# Designing a nanobody against an anti-sigma factor antagonist

The target is an anti-sigma factor antagonist from Alphaproteobacteria.

Target sequence: MELHESTQDGVTIIAPKGNINRATSPELQARLGPMVEEGRSVVVDLSEAATVSSAGLRVMFIIAKAAGENSKFVLASPNEMVADILNVTGFASLITVKDDVESAISYVNSQ

Starting nanobody (both chains are numbered sequentially): QVQLVESGGGLVQPGRSLRLSCAASGYTVADYLMAWYRQAPGKQRELVASIYLYDVTVYADSVKGRFTISRDNGKNTVYLQMNSLKPEDTAVYYCNVILDTYWGQGTQVTVSS

Co-folded model of the target and the binder:
């Protein structure tokens, strides 16, 4: 799975491209898990994420739990389909979702 | 290969309780994000409750405090305990893996005087 990494205002941004599913989410977990475990705050830029499956939600939830209170794990810029999935599944009440990366960075840095 | 069979519905008076069961085969309920949904006549299917890893749960505002989702991994079964039932809870209830697109028959719950 293609994962673009960048840094903005001290915040790590990971941008997956394509589907977040059973085949692709292990790489997402392997990249982000260590980051949040060492206390880094991460914004996942979903602007190029086409879909998210139940397996994808599971992995993102595991990463969020690993981040705990020591770092921030925030989702940003979901397309209309992915945003609907996050809302109708109740996932958005468990993990912070922002409309865009700038809002997510502001959220992370306001803590 | 995957089957989810809902049971435990019925006709009950307001204020009473029901416990719905969801027996799974082809899935290990401990490994998946499981949920209960409901669909009232003429309405879209809506999330009622979900259970995530580590037994983290989410509830629709309309059922919070009255309904409890749980699971028994030994029986590979998910439950929905429904207390203080209201006529507005009348619907067909479905159990599913979150984001699965195939739905079973469901179990009818009718709350009426």
């Amino acid at each position: 799975m293609e994962l673009h990494e960048s840094t903005q205002d001290g915040v790590t941004i990971i941008a997956p491209k394509g589907n977040i599913n059973r085949a692709t989410s292990p790489e997402l977990q392997a990249r982000l898990g260590p980051m949040v475990e060492e206390g880094r705050s991460v914004v996942v830029d979903l602007s190029e994420a086409a879909t998210v499956s139940s397996a994808g939600l599971r992995v993102m939830f595991i990463i969020a739990k690993a981040a705990g209170e020591n770092s921030k794990f925030v989702l940003a810029s979901p397309n209309e389909m992915v945003a609907d999935i996050l809302n109708v599944t109740g996932f958005a009440s468990l993990i912070t979702v922002k409309d865009d990366v700038e809002s997510a960075i502001s959220y992370v840095n306001s803590q | 290969q995957v089957q989810l069979v809902e049971s435990g519905g019925g006709l009950v008076q307001p204020g009473r309780s029901l416990r719905l069961s969801c027996a799974a085969s082809g899935y290990t309920v401990a490994d998946y994000l499981m949920a209960w949904y409901r669909q009232a006549p003429g309405k879209q299917r809506e999330l009622v409750a979900s259970i995530y890893l580590y037994d983290v749960t989410v509830y629709a505002d309309s059922v919070k405090g009255r309904f409890t989702i749980s699971r028994d991994n030994g029986k590979n079964t998910v439950y929905l305990q429904m207390n203080s039932l209201k006529p507005e809870d009348t619907a067909v209830y479905y159990c599913n893996v979150i984001l699965d697109t195939y739905w079973g028959q469901g179990t009818q719950v009718t709350v009426s005087s």

Every structure and binding verdict here comes from computation rather than experiment.

## The CDR2 and CDR3 contacts

Problem. The binder mutant Y52F/L53W/I98N and the starting design are predicted to bind about equally. True or false?

Solution. False; the mutant is predicted to bind far better and becomes the incumbent, the best design so far. Phe52 gives up tyrosine's hydrogen bond to the target's Thr89 backbone but keeps its hydrophobic partners, Phe61, Phe91 and Leu94. Trp53 trades target Ile62 for Leu57, and Asn98 hydrogen-bonds to target Ser54. Binder Tyr37 and Ser50 gain hydrogen bonds to the target backbone at Val88 and Thr89. No single mutation can claim the credit.

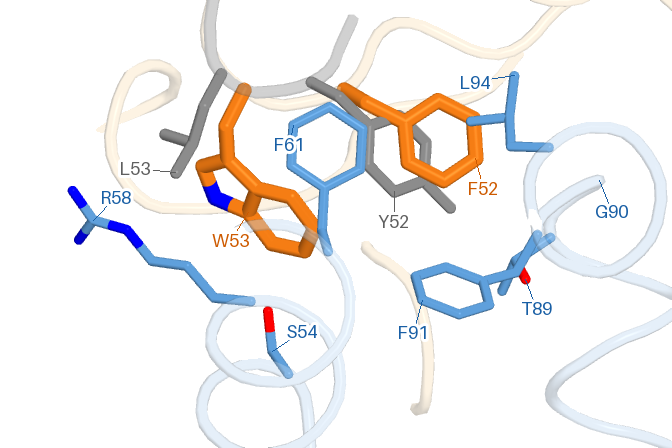
Y52F and L53W near target Arg58, Phe61, Phe91 and Leu94, with old side chains gray, new ones orange and target residues blue. Each close-up shows one of several predicted models, with close polar atoms joined by dashes; some don't hold up in repeat predictions, and the text doesn't count them.

Problem. Is F52W/L99I predicted to improve on the incumbent?

Solution. No, it is a large predicted step backward. Trp52 exchanges target Gly90 for Thr89, while Ile99 only grazes target Ile85, against which leucine rested. Either the larger ring or the altered branching may fit poorly.

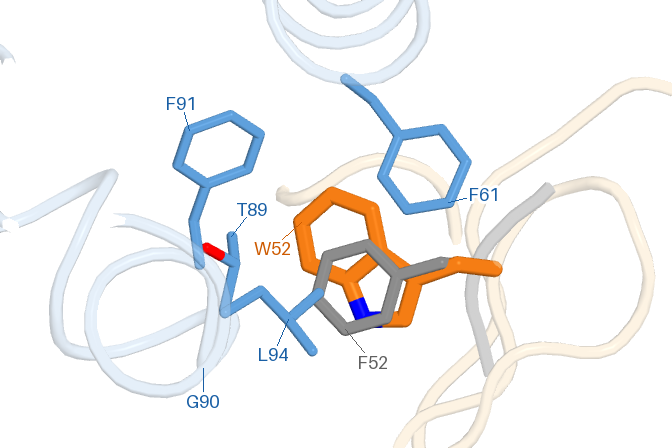
F52W beside target Phe61, Thr89, Phe91 and Leu94.

Problem. How would Y32W/F52L/L99Y change engagement with the target?

Solution. Predicted engagement weakens greatly. Leu52 retains only target Leu94, and Trp32 finds no lasting partner. Tyr99 spreads over more of the target and hydrogen-bonds to its Val52 backbone, but apparently cannot make up for the lost ring at binder position 52.

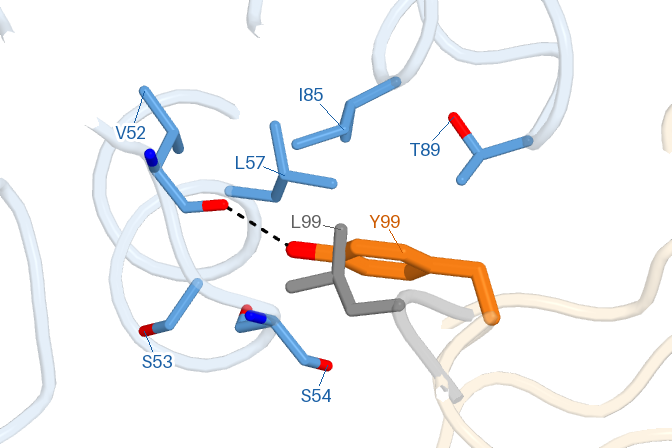
L99Y beside target Val52, Ser54, Leu57 and Ile85.

Problem. Any binding benefit from S50N/L99Y?

Solution. None; the pair is a large predicted liability. Asn50 preserves serine's bond to the target's Thr89 backbone, and Tyr99 again reaches the target's Val52 backbone. Binder Phe52 and Val58 lose target Gly90 and Ser93 respectively, so the added bulk may unsettle CDR2.

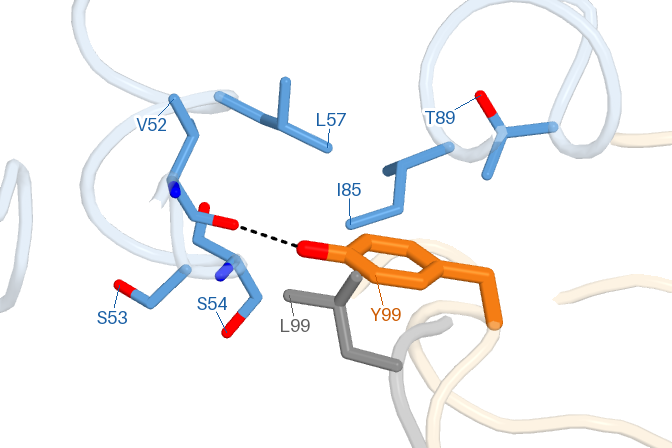
L99Y near target Val52, Leu57 and Thr89, with the old binder laid onto the new pose.

## Around binder position 52

Problem. Does F52Y/V56L make a better or a worse binder?

Solution. A far worse one, by prediction. No reliable pose emerges, so there are no new contacts to read. Both original side chains lean on target Phe61 and Leu94, where an added hydroxyl or a longer chain may be hard to accommodate.

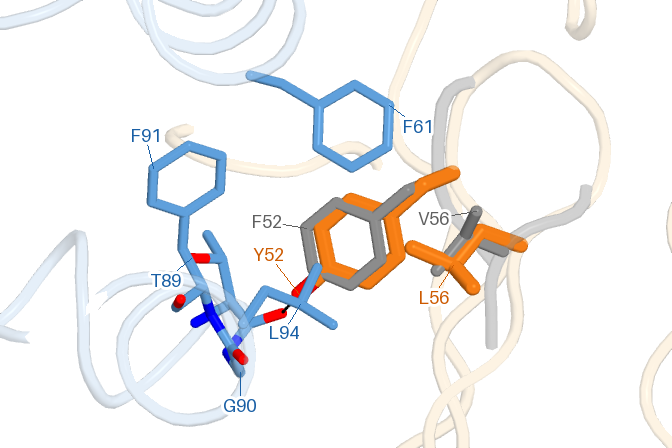
F52Y and V56L near target Phe61, Phe91 and Leu94.

Problem. Categorise the predicted effect of F52Y/Y54S: affinity-enhancing, affinity-reducing or affinity-neutral.

Solution. Strongly affinity-reducing in the model, which cannot place the binder with confidence. Serine removes the ring that lies against target Phe61 and Lys65, but its effect cannot be separated from that of F52Y.

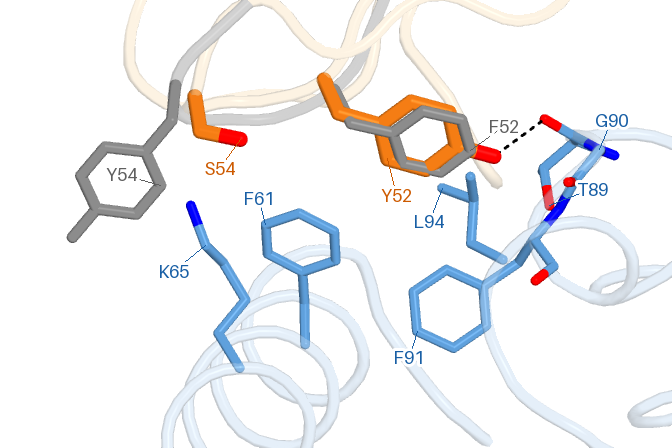
F52Y and Y54S near target Phe61, Lys65 and Phe91.

Problem. F52Q/L99S and the incumbent are predicted to bind about equally. True or false?

Solution. False; predicted binding is far worse, and the pose is uncertain. Polar side chains replace those facing target Phe91, Leu94 and Ile85, and probably serve these oily surfaces poorly.

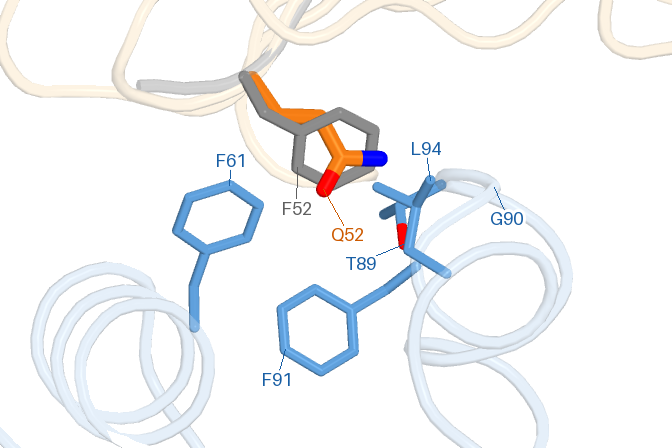
F52Q beside target Phe61, Phe91 and Leu94.

Problem. Is F52V alone predicted to be an improvement?

Solution. No, it is a large predicted setback, without a trustworthy pose. Valine is nonpolar, so hydrophobicity alone seems insufficient. It is probably too short to span target Phe61, Phe91 and Leu94 as phenylalanine does.

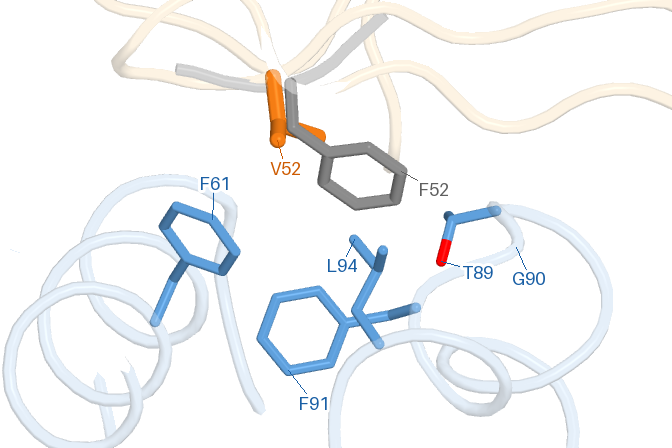
F52V beside target Phe61, Gly90, Phe91 and Leu94.

Problem. How would F52L/W53L change engagement?

Solution. Modelled engagement drops sharply, and no dependable pose remains. Neighbouring rings that both touch target Phe61 give way to leucines, which likely offer too little flat surface.

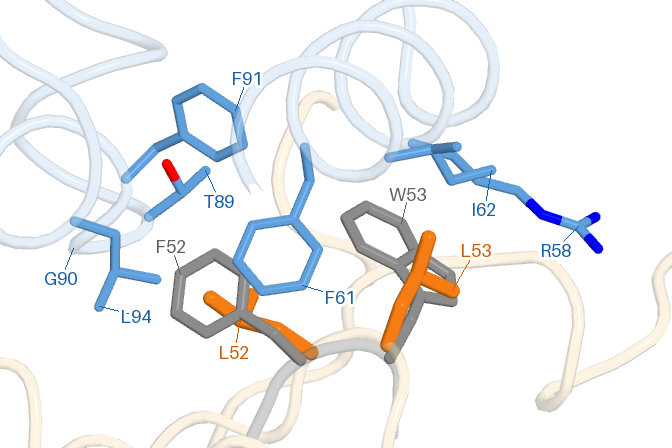
F52L and W53L near target Arg58, Phe61 and Phe91.

## CDR1 and the other loops

Problem. Any binding benefit from Y32W/L33F?

Solution. Yes, a predicted benefit, and this mutant becomes the incumbent. Leu33 touched target Thr89, whereas the larger Phe33 also reaches Ser54 and Leu57, plausibly filling spare room. Trp32 has no stable contact, and binder Phe52 lets go of target Phe61. The gain belongs to the pair.

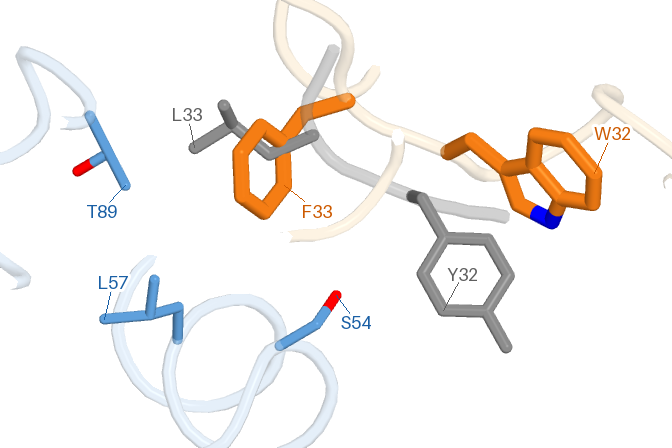
Y32W and L33F near target Ser54, Leu57 and Thr89.

Problem. Does D31G/F52L/L99I make a better or a worse binder?

Solution. A far worse binder is predicted. Gly31 forfeits the salt bridge that the incumbent's Asp31 makes with target Arg58, and Ile99 shifts from target Ile85 toward Ser54 and Leu57. Leu52 again holds only target Leu94, a plausible cause, though not an isolated one.

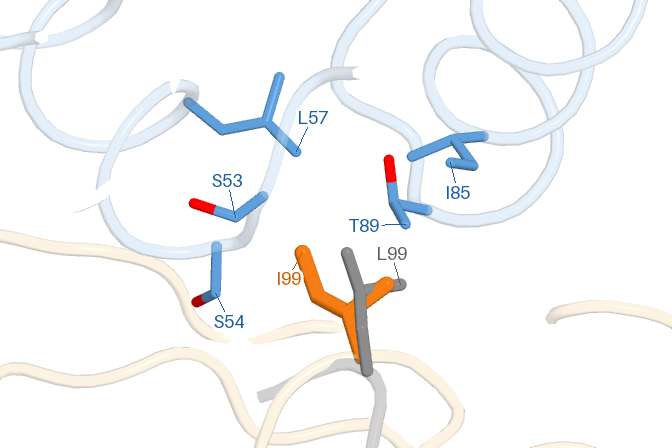
L99I beside target Ser54, Leu57, Ile85 and Thr89.

Problem. Categorise the predicted effect of F52Y/W53L/N98I: affinity-enhancing, affinity-reducing or affinity-neutral.

Solution. Strongly affinity-reducing in the model, with no credible pose. These mutations restore the starting residues, so the new CDR1 rings apparently cannot substitute for binder Phe52, Trp53 and Asn98 as a group.

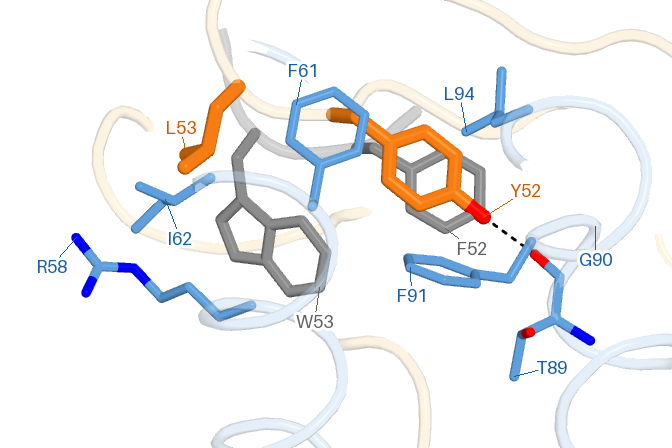
F52Y and W53L near target Arg58, Phe61 and Phe91.

Problem. F52R and the incumbent are predicted to bind about equally. True or false?

Solution. False; the mutant is predicted to bind far worse and has no assured pose. Arginine brings a charge to where phenylalanine meets target Phe91 and Leu94, and burying it there would probably be costly.

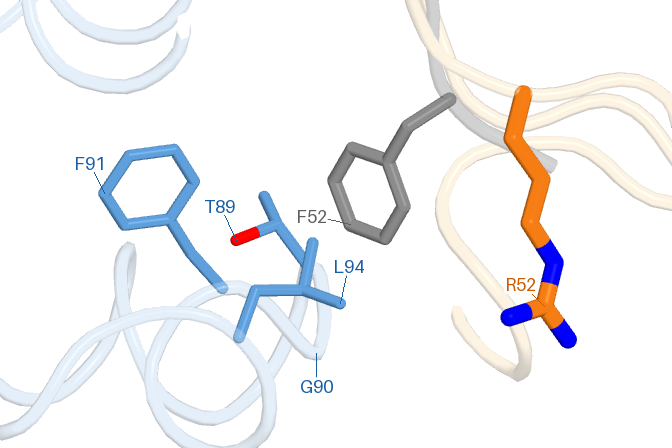
F52R beside target Thr89, Gly90, Phe91 and Leu94.

Problem. Is F33R/W53N/V56Y predicted to improve on the incumbent?

Solution. No, it falls far behind in prediction. The binder docks differently: Arg33 forms a salt bridge with target Glu37, Tyr56 meets target Pro34, and Asn53 merely brushes the surface. These contacts seem a poor exchange for those the old side chains made around target Leu57 and Phe61.

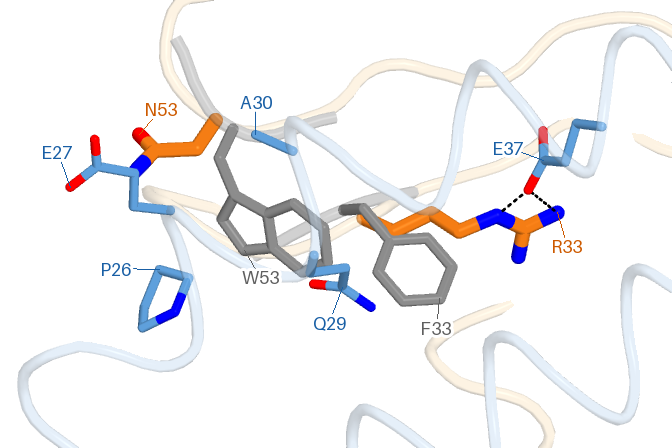
F33R and W53N near target Pro26, Gln29 and Glu37, with the old binder laid onto the new pose.

## The CDR1 side of the interface

Problem. How would D31P change engagement?

Solution. Predicted engagement strengthens, and this mutant becomes the incumbent. The salt bridge to target Arg58 disappears, and Pro31 has no lasting contact. However, binder Trp32 takes over target Ser54 and Leu57 from Phe33, and binder Trp53 gains target Phe91. Proline restricts the backbone, so it may help by shaping the loop.

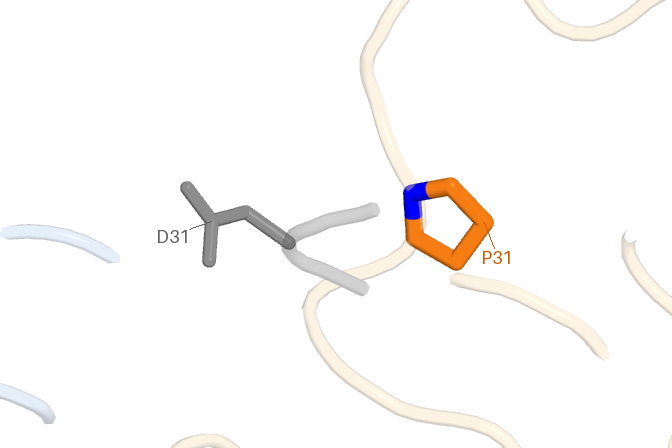
D31P with the old binder laid onto the new pose and no target residue near enough to draw.

Problem. Any binding benefit from F33D/F52V/V58N?

Solution. None; it is a large predicted liability, and the pose is unresolved. The replaced side chains together cover target Thr89, Gly90, Phe91, Ser93 and Leu94. Charged, shorter and polar substitutes probably strip away too much nonpolar contact.

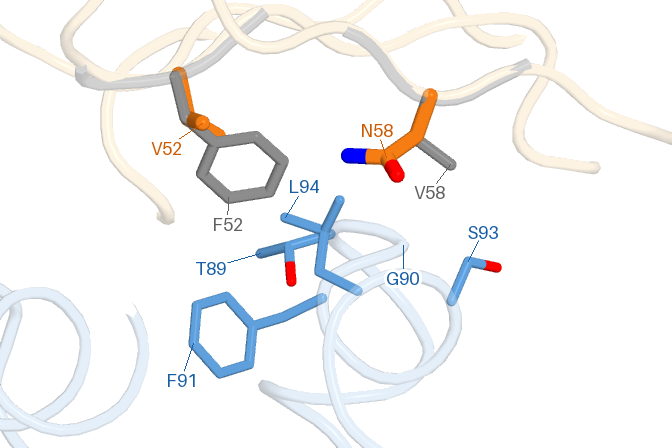
F52V and V58N overlaid near target Gly90, Phe91, Ser93 and Leu94.

Problem. Does W32T/L99V make a better or a worse binder?

Solution. A worse one, by prediction. Thr32 only skims target Ser54 and loses Leu57. Val99 picks up both but leaves target Thr89, so the smaller pair may simply cover less surface.

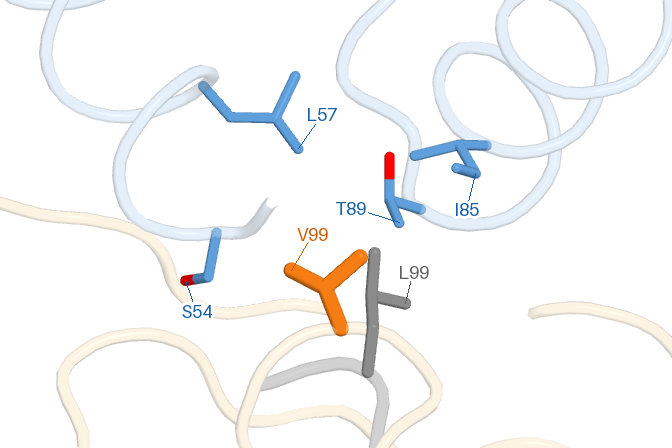
L99V near target Ser54, Leu57 and Thr89, with the old binder laid onto the new pose.

Problem. Categorise the predicted effect of W32Y: affinity-enhancing, affinity-reducing or affinity-neutral.

Solution. Affinity-reducing in the model. Tyr32 keeps target Ser54 but exchanges Leu57 for Arg58. This isolates a preference for tryptophan in the present loop, perhaps because its broader ring reaches the leucine.

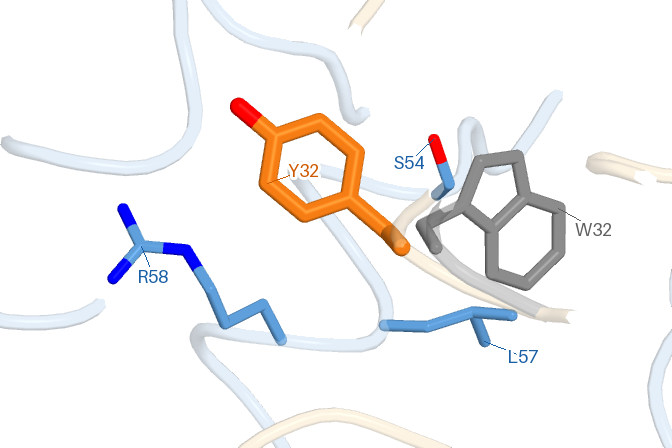
W32Y beside target Ser54, Leu57 and Arg58.

Problem. F33N and the incumbent are predicted to bind about equally. True or false?

Solution. False; predicted binding is worse. Asn33 loses phenylalanine's contact with target Thr89, as do binder Ser50 and Phe52, while binder Trp32 shifts toward target Arg58, Phe61 and Phe91. The ring at position 33 may therefore brace its neighbours.

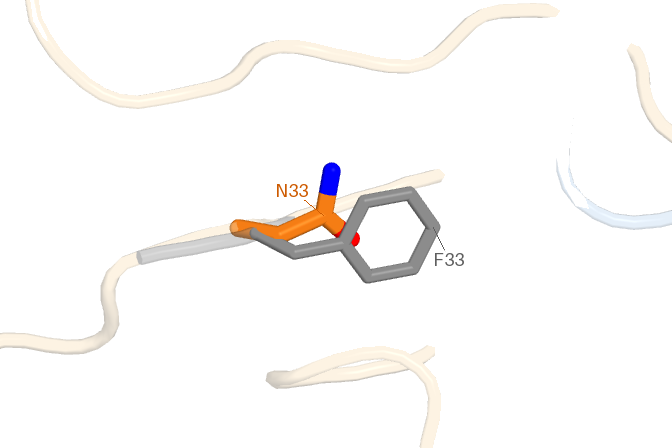
F33N with the old binder laid onto the new pose and no target residue near enough to draw.

## The whole interface

The best design carries D31P, Y32W, L33F, Y52F, L53W and I98N. It has a confidently modelled interface and is predicted to bind far better than the start.

Final sequence: QVQLVESGGGLVQPGRSLRLSCAASGYTVAPWFMAWYRQAPGKQRELVASIFWYDVTVYADSVKGRFTISRDNGKNTVYLQMNSLKPEDTAVYYCNVNLDTYWGQGTQVTVSS

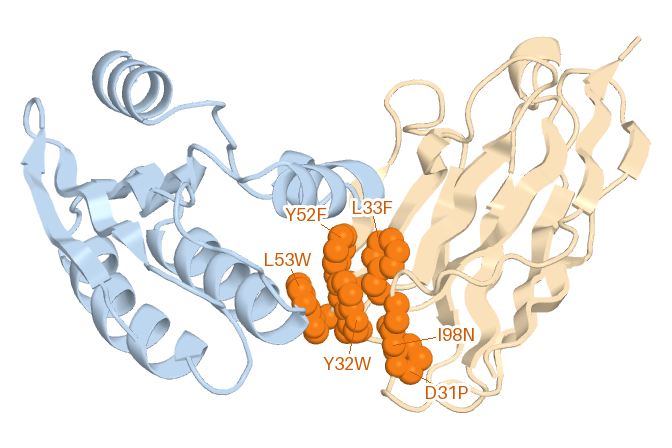
The final complex, with the target pale blue, the binder pale orange and side chains that differ from the start as orange spheres.

The predictions favor aromatic cover over the target's largely hydrophobic helical surface. Binder position 52 prefers phenylalanine against target Thr89, Phe91 and Leu94. Every mutant replacing it fares far worse, although only valine and arginine are tried alone. Binder Trp53 spans target Ser54, Leu57, Arg58 and Phe91. In CDR1, the models prefer proline at 31, tryptophan at 32 against target Leu57, and phenylalanine at 33 against target Thr89.

Around these rings, the favored design keeps aliphatic side chains: Val56 on target Phe61 and Leu94, Val58 on target Gly90, Ser93 and Leu94, and Leu99 on target Thr89. Binder Tyr37 and Ser50 supply hydrogen bonds to the target backbone at Val88 and Thr89. Binder Asn98 stays, but its own contribution is unproven.

The predictions argue against shrinking the rings or putting polar or charged groups in their place. They also give no reason to pursue a new hydrogen bond or salt bridge at the expense of this packing.